Reading an antibody interface on an archaeal HMA domain

A tyrosine projects from a loop of the target, an archaeal HMA domain-containing protein, with a valine and an isoleucine beside it and charged residues on the neighbouring strands. The binder is an antibody Fv, numbered sequentially along each chain. All structures and binding outcomes here come from computation, not measurement.

Target: MPPERVVFAIRGLECASCAIDVGRALERIPGILEVNINYVIDKGYVEFDPARISWEVVSKALADRGYAAVRTR

Starting antibody: VH: QVQLVQSGAEVKKPGSSVKVSCKASGDISSSRAISWVRQAPGQGLEWMGGIKLRSGTTNYAPKFQDTVTITADKSTNTVYMEMRSLRSEDTAVYYCASRPLYPVDGDYEEPWGQGTLVTVSS VL: QSALTQPASVSGSPGQSITISCTGTSSDGVDFDFVSWYQQHPGKAPKLMIFDVSKRASGVSNRFSGSKSGNTASLTISGLQVEDEADYYCSSFGSNGQIMVFGGGTKLTVL

Predicted starting complex, target first:
Amino acid sequence: MPPERVVFAIRGLECASCAIDVGRALERIPGILEVNINYVIDKGYVEFDPARISWEVVSKALADRGYAAVRTR
Amino acid sequence: QVQLVQSGAEVKKPGSSVKVSCKASGDISSSRAISWVRQAPGQGLEWMGGIKLRSGTTNYAPKFQDTVTITADKSTNTVYMEMRSLRSEDTAVYYCASRPLYPVDGDYEEPWGQGTLVTVSS
Amino acid sequence: QSALTQPASVSGSPGQSITISCTGTSSDGVDFDFVSWYQQHPGKAPKLMIFDVSKRASGVSNRFSGSKSGNTASLTISGLQVEDEADYYCSSFGSNGQIMVFGGGTKLTVL
């Protein structure tokens, strides 16, 4: 299956280093191919192997860290 | 439609500071951020930094980190940009712009102020 | 040099379509999922036309469209009109989404 890319809005980013730390945490999840967390506009994207992981898993990982995320694309 | 009205043009000497105001005609939603962007004569746009209105947190381009302070006064719907240690190369038009954050309320609009010319010369 | 490269100028005739490119590199940390396009007429503030690569801001004509491929974003203006003559800036984000950056701008001339 081709990689899936999800663009999302994220709430709870209260510092620039927090956005970096969230990105690194997501990158460690098996099946994640690329992550970007944009502190300036409170958005991000994730690219992943849909055979290994889903958006719902990524969204839960963000929620477990205190970040509400909503898929926008 | 919300309008952003900025304070008037200023002439400053090198080494001094300037504080530019940006007032919204309507209530500024806490779901928005205000950015400051400058444009030197005949040049392009340069992002300086911004403030998230819900949290009051600020973010600056590294070039401006030590000389620019952005603040907000929600009671007057006004955001301020103060720049210290002015140099002649800081002569520019300074713009404020309002940008929606997650999740947006209403239409996706990004109103800009009319710009404030700051001239730095001795 | 800006991290986002635009041609200095482009031109077209009324009724035609034109495309303005905005190119960066992945090594600059530019985020091409969050490209915006701004129109600026002389003496006026910039106006947001396109955000998130291809979404039109409120009230913007469907003659304006955006796209990307690789490290290049494109603004396309169809049915070119005299009032489209302006400077156009792309913007995105650098330093892993920590700062906003603008391209150097493109002057569009309608001949």
């Amino acid at each position: 299956m081709p990689p899936e890319r999800v663009v999302f809005a994220i709430r709870g980013l209260e510092c620039a280093s927090c956005a970096i730390d969230v990105g690194r945490a997501l990158e460690r999840i098996p099946g994640i191919l690329e992550v970007n967390i944009n502190y300036v506009i409170d958005k991000g994207y994730v690219e992943f192997d849909p055979a290994r992981i889903s958006w719902e898993v990524v969204s839960k990982a963000l929620a477990d860290r205190g970040y509400a995320a909503v898929r926008t694309r | 439609q919300v309008q952003l009205v900025q304070s008037g043009a200023e002439v400053k000497k090198p080494g001094s500071s300037v504080k530019v105001s940006c007032k919204a005609s309507g209530d500024i939603s806490s779901s928005r951020a205000i950015s400051w962007v400058r444009q030197a004569p005949g040049q392009g746009l340069e992002w300086m930094g911004g403030i998230k209105l819900r949290s009051g947190t600020t973010n600056y381009a590294p070039k401006f980190q030590d000389t620019v302070t952005i603040t907000a006064d929600k009671s007057t719907n006004t955001v301020y940009m103060e720049m210290r240690s002015l140099r002649s190369e800081d002569t520019a038009v300074y713009y404020c712009a309002s940008r929606p954050l997650y999740p947006v309320d209403g239409d996706y609009e990004e109103p800009w102020g009319q710009g404030t010319l700051v001239t730095v010369s001795s | 040099q800006s991290a986002l490269t635009q041609p200095a100028s482009v031109s077209g005739s009324p009724g035609q379509s034109i495309t303005i490119s905005c190119t960066g590199t992945s090594s600059d940390g530019v985020d091409f999922d969050f490209v915006s396009w701004y129109q600026q007429h002389p003496g006026k503030a910039p106006k947001l036309m396109i955000f998130d690569v291809s979404k039109r801001a409120s009230g913007v004509s469907n003659r304006f469209s955006g796209s990307k491929s690789g490290n290049t974003a494109s603004l396309t203006i169809s049915g070119l009109q005299v009032e489209d003559e302006a400077d156009y800036y792309c913007s995105s984000f650098g330093s892993n989404g920590q700062i906003m950056v603008f391209g150097g701008g493109t002057k569009l001339t309608v001949l």

That tyrosine is target Tyr39, initially met by heavy Lys52, heavy Asn59 and light Gly97. Each mutant is compared with the parent, meaning the best design so far.

The light Phe93→Leu mutant looks like a far worse binder than the parent. In CDR-L3, the phenylalanine rests against target Asn38, Val40 and Ile41. The smaller leucine may fill this space poorly, but the mutant has no reliable pose to inspect.

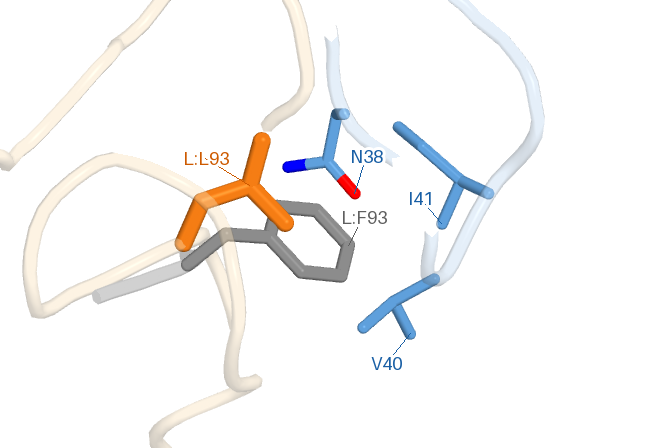
Light Phe93→Leu beside target Asn38, Val40 and Ile41, with the old side chain gray, the new one orange and the target blue. Only one of the repeated predictions is pictured each time, with dashes for its possible hydrogen bonds; the text follows the consensus of the predictions, so the two can differ.

Against the parent, heavy Thr57→Ser with heavy Pro103→Phe likely wins on binding. In CDR-H2, threonine only grazes target Glu14 and Tyr39, whereas serine hydrogen-bonds to Tyr39. In CDR-H3, proline makes no lasting contact, and phenylalanine brushes target Ala9 and Thr72. Heavy Val104 also gains packing on target Val70, and light Phe34 on target Tyr45. Either substitution could be responsible, and both carry forward.

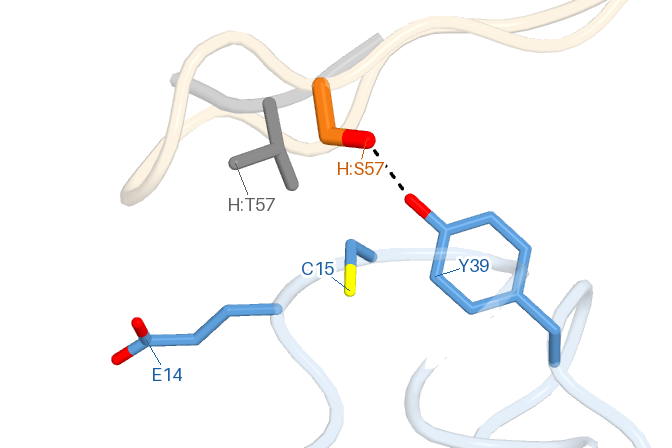
Heavy Thr57→Ser near target Glu14, Cys15 and Tyr39.

With light Asp33→Glu in place, predicted binding rises. Both acids at this CDR-L1 position form salt bridges with target Arg5 and Arg73 and pack on Tyr45. The longer glutamate may reach the arginines more comfortably, though the contacts do not show why it helps. It joins the parent.

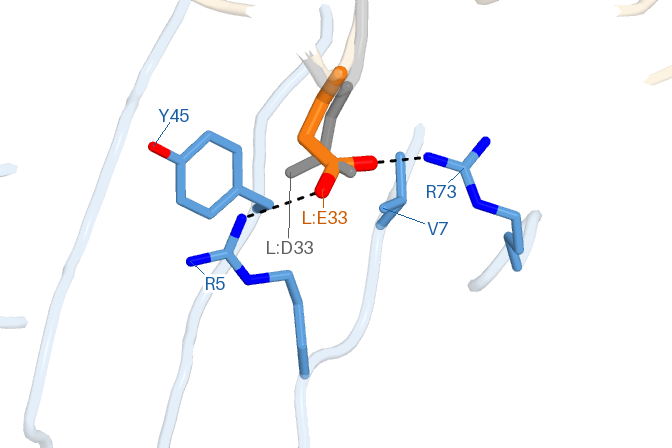
Light Asp33→Glu among target Arg5, Val7, Tyr45 and Arg73.

The light Asp52→Asn mutant looks like a much poorer binder than the parent. This CDR-L2 aspartate packs on target Lys43 and forms a salt bridge with it, while the mutant finds no dependable pose. Asparagine is similar in size but neutral, so the charge probably matters.

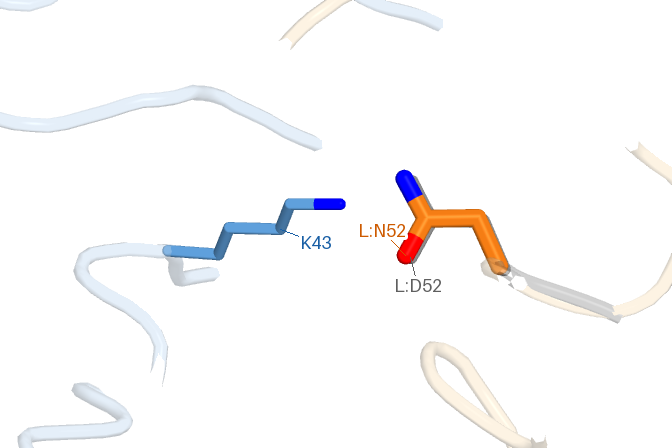
Light Asp52→Asn, overlaid on the parent's pose, beside target Lys43.

Against the parent, heavy Lys52→Leu likely loses heavily on binding. The CDR-H2 lysine hydrogen-bonds to the backbone of target Leu13 and Tyr39, lies against Tyr39 and pairs with Asp42. Leucine offers neither charge nor a side-chain hydrogen-bond donor, which may be why no convincing pose emerges.

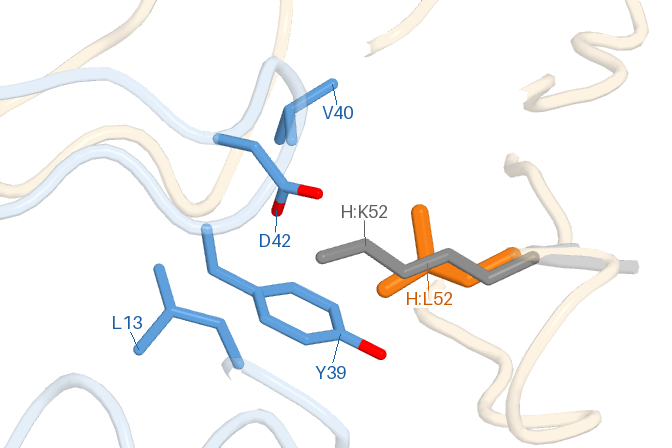
Heavy Lys52→Leu, overlaid on the parent's pose, near target Leu13, Tyr39, Val40 and Asp42.

With heavy Ser57→Tyr and heavy Tyr102→Leu in place, predicted binding falls sharply. Position 57 trades its hydrogen bond to target Tyr39 for packing on Glu14 and Cys15. In CDR-H3, Tyr102 covers target Ala9, Ile10 and Arg11, but leucine misses Ile10. Heavy Leu101 also loses target Ile41. The blame cannot be divided between the substitutions.

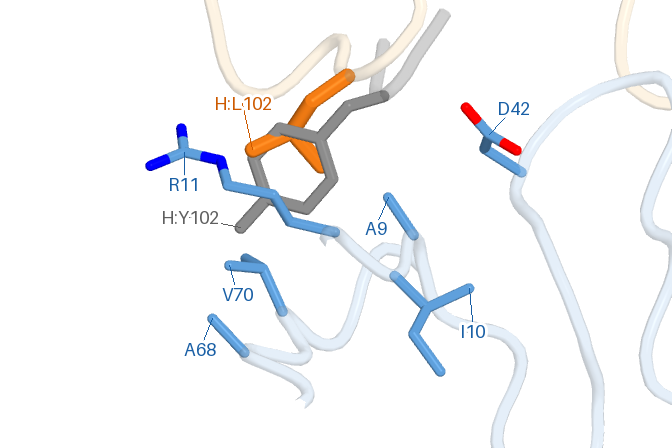
Heavy Tyr102→Leu near target Ala9, Ile10 and Arg11.

The heavy Leu101→Ile mutant looks like neither a better nor a worse binder than the parent. This CDR-H3 residue keeps its packing on target Asp42 and gives up Ile41, a contact that seems dispensable. The parent stays unchanged, as it does after any tie.

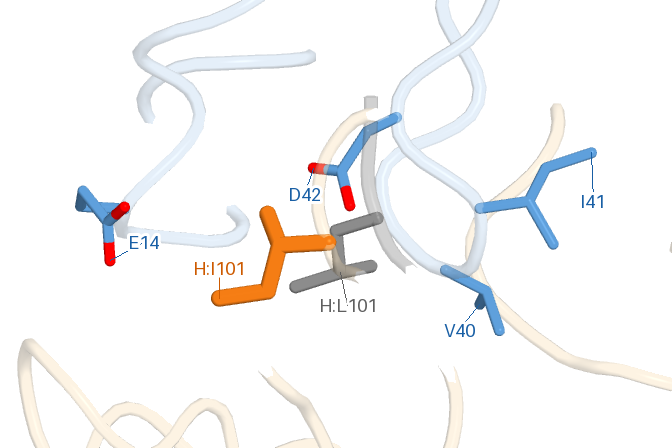
Heavy Leu101→Ile near target Ile41 and Asp42.

Against the parent, heavy Ser57→Asp likely ties on binding. Aspartate preserves the hydrogen bond to target Tyr39, and light Glu33 adds packing on target Arg5. Either small polar side chain appears to serve at position 57.

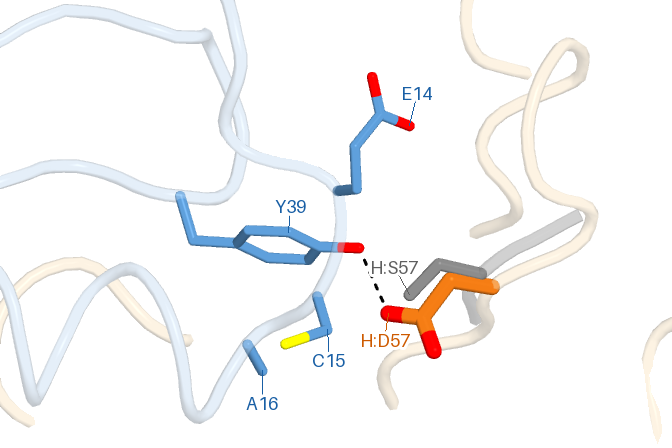
Heavy Ser57→Asp near target Glu14 and Tyr39.

With heavy Arg99→Asn and heavy Tyr102→Ser in place, predicted binding stays level. The CDR-H3 arginine packs on target Ile41, whereas asparagine just skims Val40 and Ile41. Ser102 makes no steady contact, and heavy Val104 leaves target Val70. However, heavy Phe103 now packs on target Ala9, Arg11 and Val70, so a neighbouring ring may be standing in for the tyrosine.

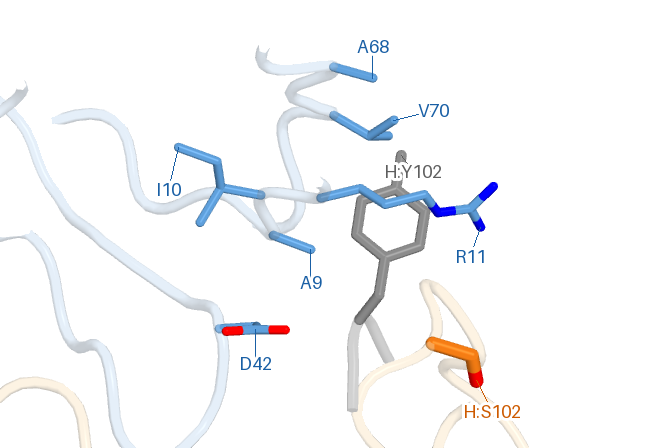
Heavy Tyr102→Ser near target Ala9, Ile10, Arg11 and Val70.

The light Phe34→Leu mutant looks like a far weaker binder than the parent. This CDR-L1 ring nestles among target Val7, Asn38, Ile41, Lys43, Gly44 and Tyr45. The mutant cannot be placed with confidence, perhaps because leucine lacks the broad, flat face needed to cover that patch.

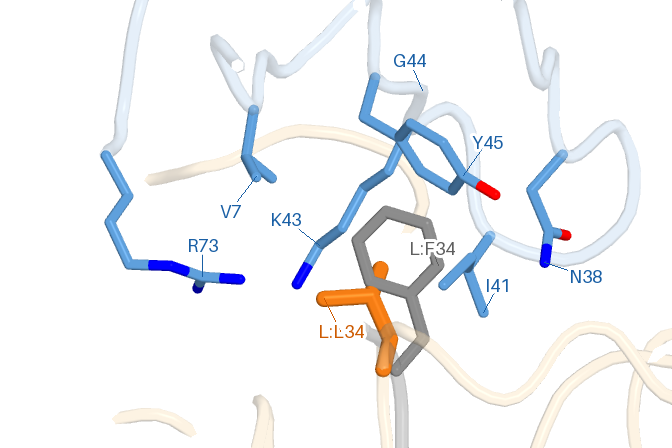
Light Phe34→Leu, overlaid on the parent's pose, among target Val7, Asn38, Ile41, Lys43, Gly44 and Tyr45.

Against the parent, light Gly97→Ser likely comes out even on binding. The CDR-L3 glycine makes a backbone-to-backbone hydrogen bond with target Tyr39, which serine loses. Light Gln98 may compensate, gaining hydrogen bonds to the backbone of target Ile37 and Tyr39 and packing on Ala16. Heavy Leu101, heavy Val104 and light Phe34 each shed some packing.

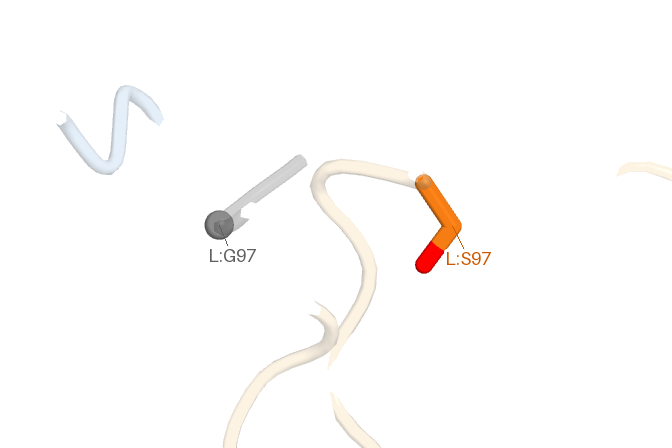
Light Gly97→Ser, with the parent overlaid on the new pose and no target residue close enough to draw.

With light Asp31→Asn and light Ile99→Ala in place, predicted binding holds steady. In CDR-L1, aspartate grazes target Asn36, Asn38 and Tyr45, while asparagine hydrogen-bonds to Asn36. Position 99 in CDR-L3 only brushes target Val40 either way. Light Glu33 gains contacts with target Arg5, Val7 and Arg73, a reminder that extra contacts need not improve a prediction.

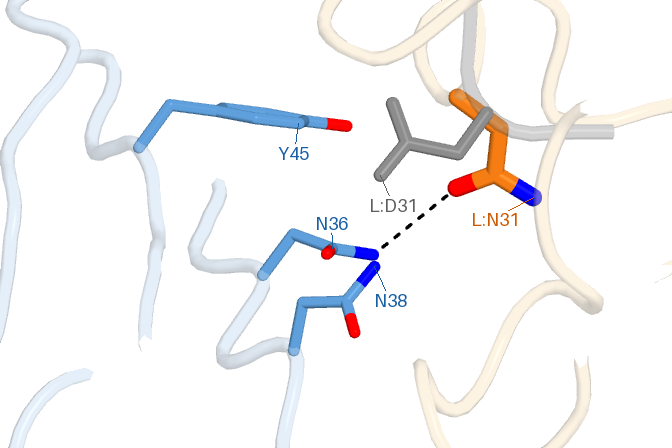
Light Asp31→Asn near target Asn36, Asn38 and Tyr45.

The light Phe93→Leu mutant, now made on the updated parent, looks like a far worse binder. This time there is a pose, and leucine touches the same target Asn38, Val40 and Ile41. Heavy Arg99 gains target Val40 while heavy Leu101 loses target Ile41. These shifts hardly explain the drop, but the repeated result suggests that the ring fits better.

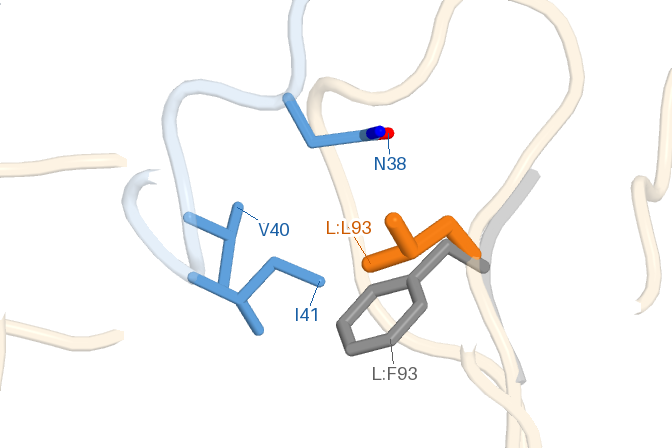
Light Phe93→Leu beside target Asn38, Val40 and Ile41.

Against the parent, light Asn96→Asp likely wins on binding. This CDR-L3 asparagine grazes target Asn36 and Ile37, and aspartate only Ile37, so the effect is probably indirect. Light Asp31 and the backbone of light Ser95 gain hydrogen bonds to target Asn36. Light Asp52 gains a salt bridge with target Arg73 but stops packing on Lys43, and light Phe34 loses target Asn38. Light Asp96 carries forward.

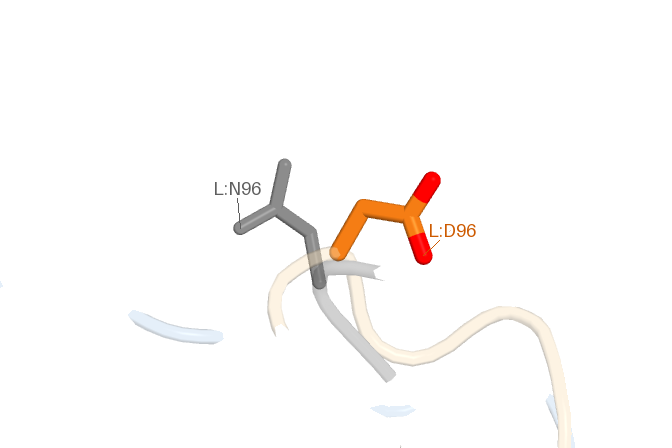
Light Asn96→Asp, with no target residue close enough to draw.

With light Glu33→Asp and light Ser95→Lys in place, predicted binding falls. Asp33 keeps the salt bridges to target Arg5 and Arg73 but packs on Val7 instead of Tyr45. Lys95, in CDR-L3, retains the backbone hydrogen bond to target Asn36. Light Asp31 swaps target Asn36 for a salt bridge with Arg5, and light Asp52 loses target Arg73. The decline fits the earlier preference for glutamate, although the lysine may contribute.

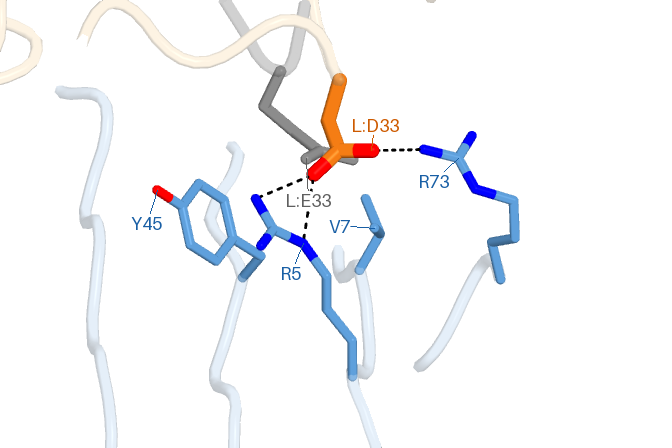
Light Glu33→Asp among target Arg5, Val7, Tyr45 and Arg73.

The mutant combining heavy Lys52→Met and light Ser95→Thr looks like a much worse binder than the parent. The parent's lysine engages target Leu13, Tyr39 and Asp42, and its Ser95 backbone bonds to target Asn36, but the mutant yields no trustworthy pose. Methionine, like leucine, lacks the charged amine, making it the likelier cause, though threonine is not tested alone.

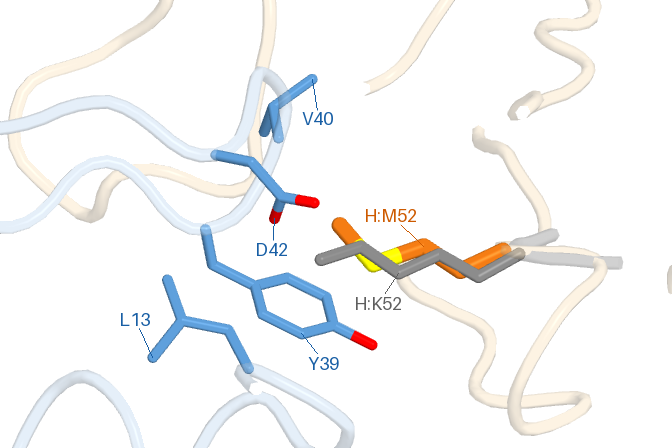
Heavy Lys52→Met, overlaid on the parent's pose, near target Leu13, Tyr39, Val40 and Asp42.

The best design overall carries heavy Thr57→Ser, heavy Pro103→Phe, light Asp33→Glu and light Asn96→Asp. It has a confidently modelled interface and is predicted to bind far better than the starting antibody.

Final antibody: VH: QVQLVQSGAEVKKPGSSVKVSCKASGDISSSRAISWVRQAPGQGLEWMGGIKLRSGSTNYAPKFQDTVTITADKSTNTVYMEMRSLRSEDTAVYYCASRPLYFVDGDYEEPWGQGTLVTVSS VL: QSALTQPASVSGSPGQSITISCTGTSSDGVDFEFVSWYQQHPGKAPKLMIFDVSKRASGVSNRFSGSKSGNTASLTISGLQVEDEADYYCSSFGSDGQIMVFGGGTKLTVL

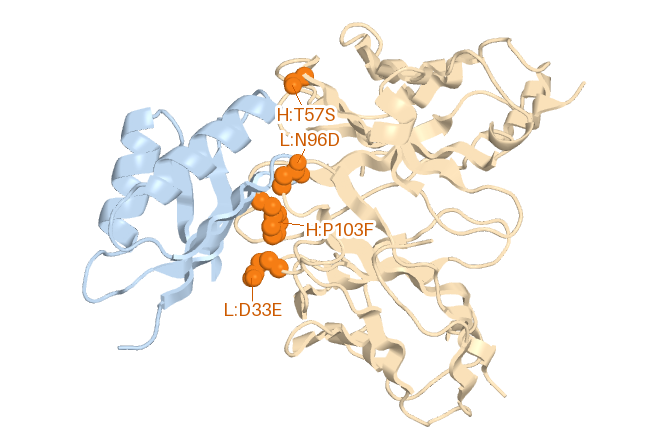
The final complex, with the target pale blue, the binder pale orange and the side chains that differ from the start shown as orange spheres.

The predictions favor a binder that surrounds the target's Tyr39 loop with complementary chemistry. On the heavy chain, that means lysine at 52 for target Asp42 and the nearby backbone, and a small polar residue at 57 for target Tyr39. An aromatic ring at heavy 102 or 103 may serve to cover target Ala9 and Arg11. On the light chain, they favor phenylalanines at 34 and 93 around target Ile41, glutamate at 33 for target Arg5 and Arg73, and aspartate at 52 facing target Lys43 and Arg73. Aspartate at light 96 appears to help indirectly.

Heavy 99 and 101 and light 31, 97 and 99 tolerate the substitutions tried, some only as part of a pair. The changes to avoid, by these predictions, are shrinking either light-chain phenylalanine to leucine, removing the charge at heavy 52 or light 52, and combining tyrosine at heavy 57 with leucine at heavy 102.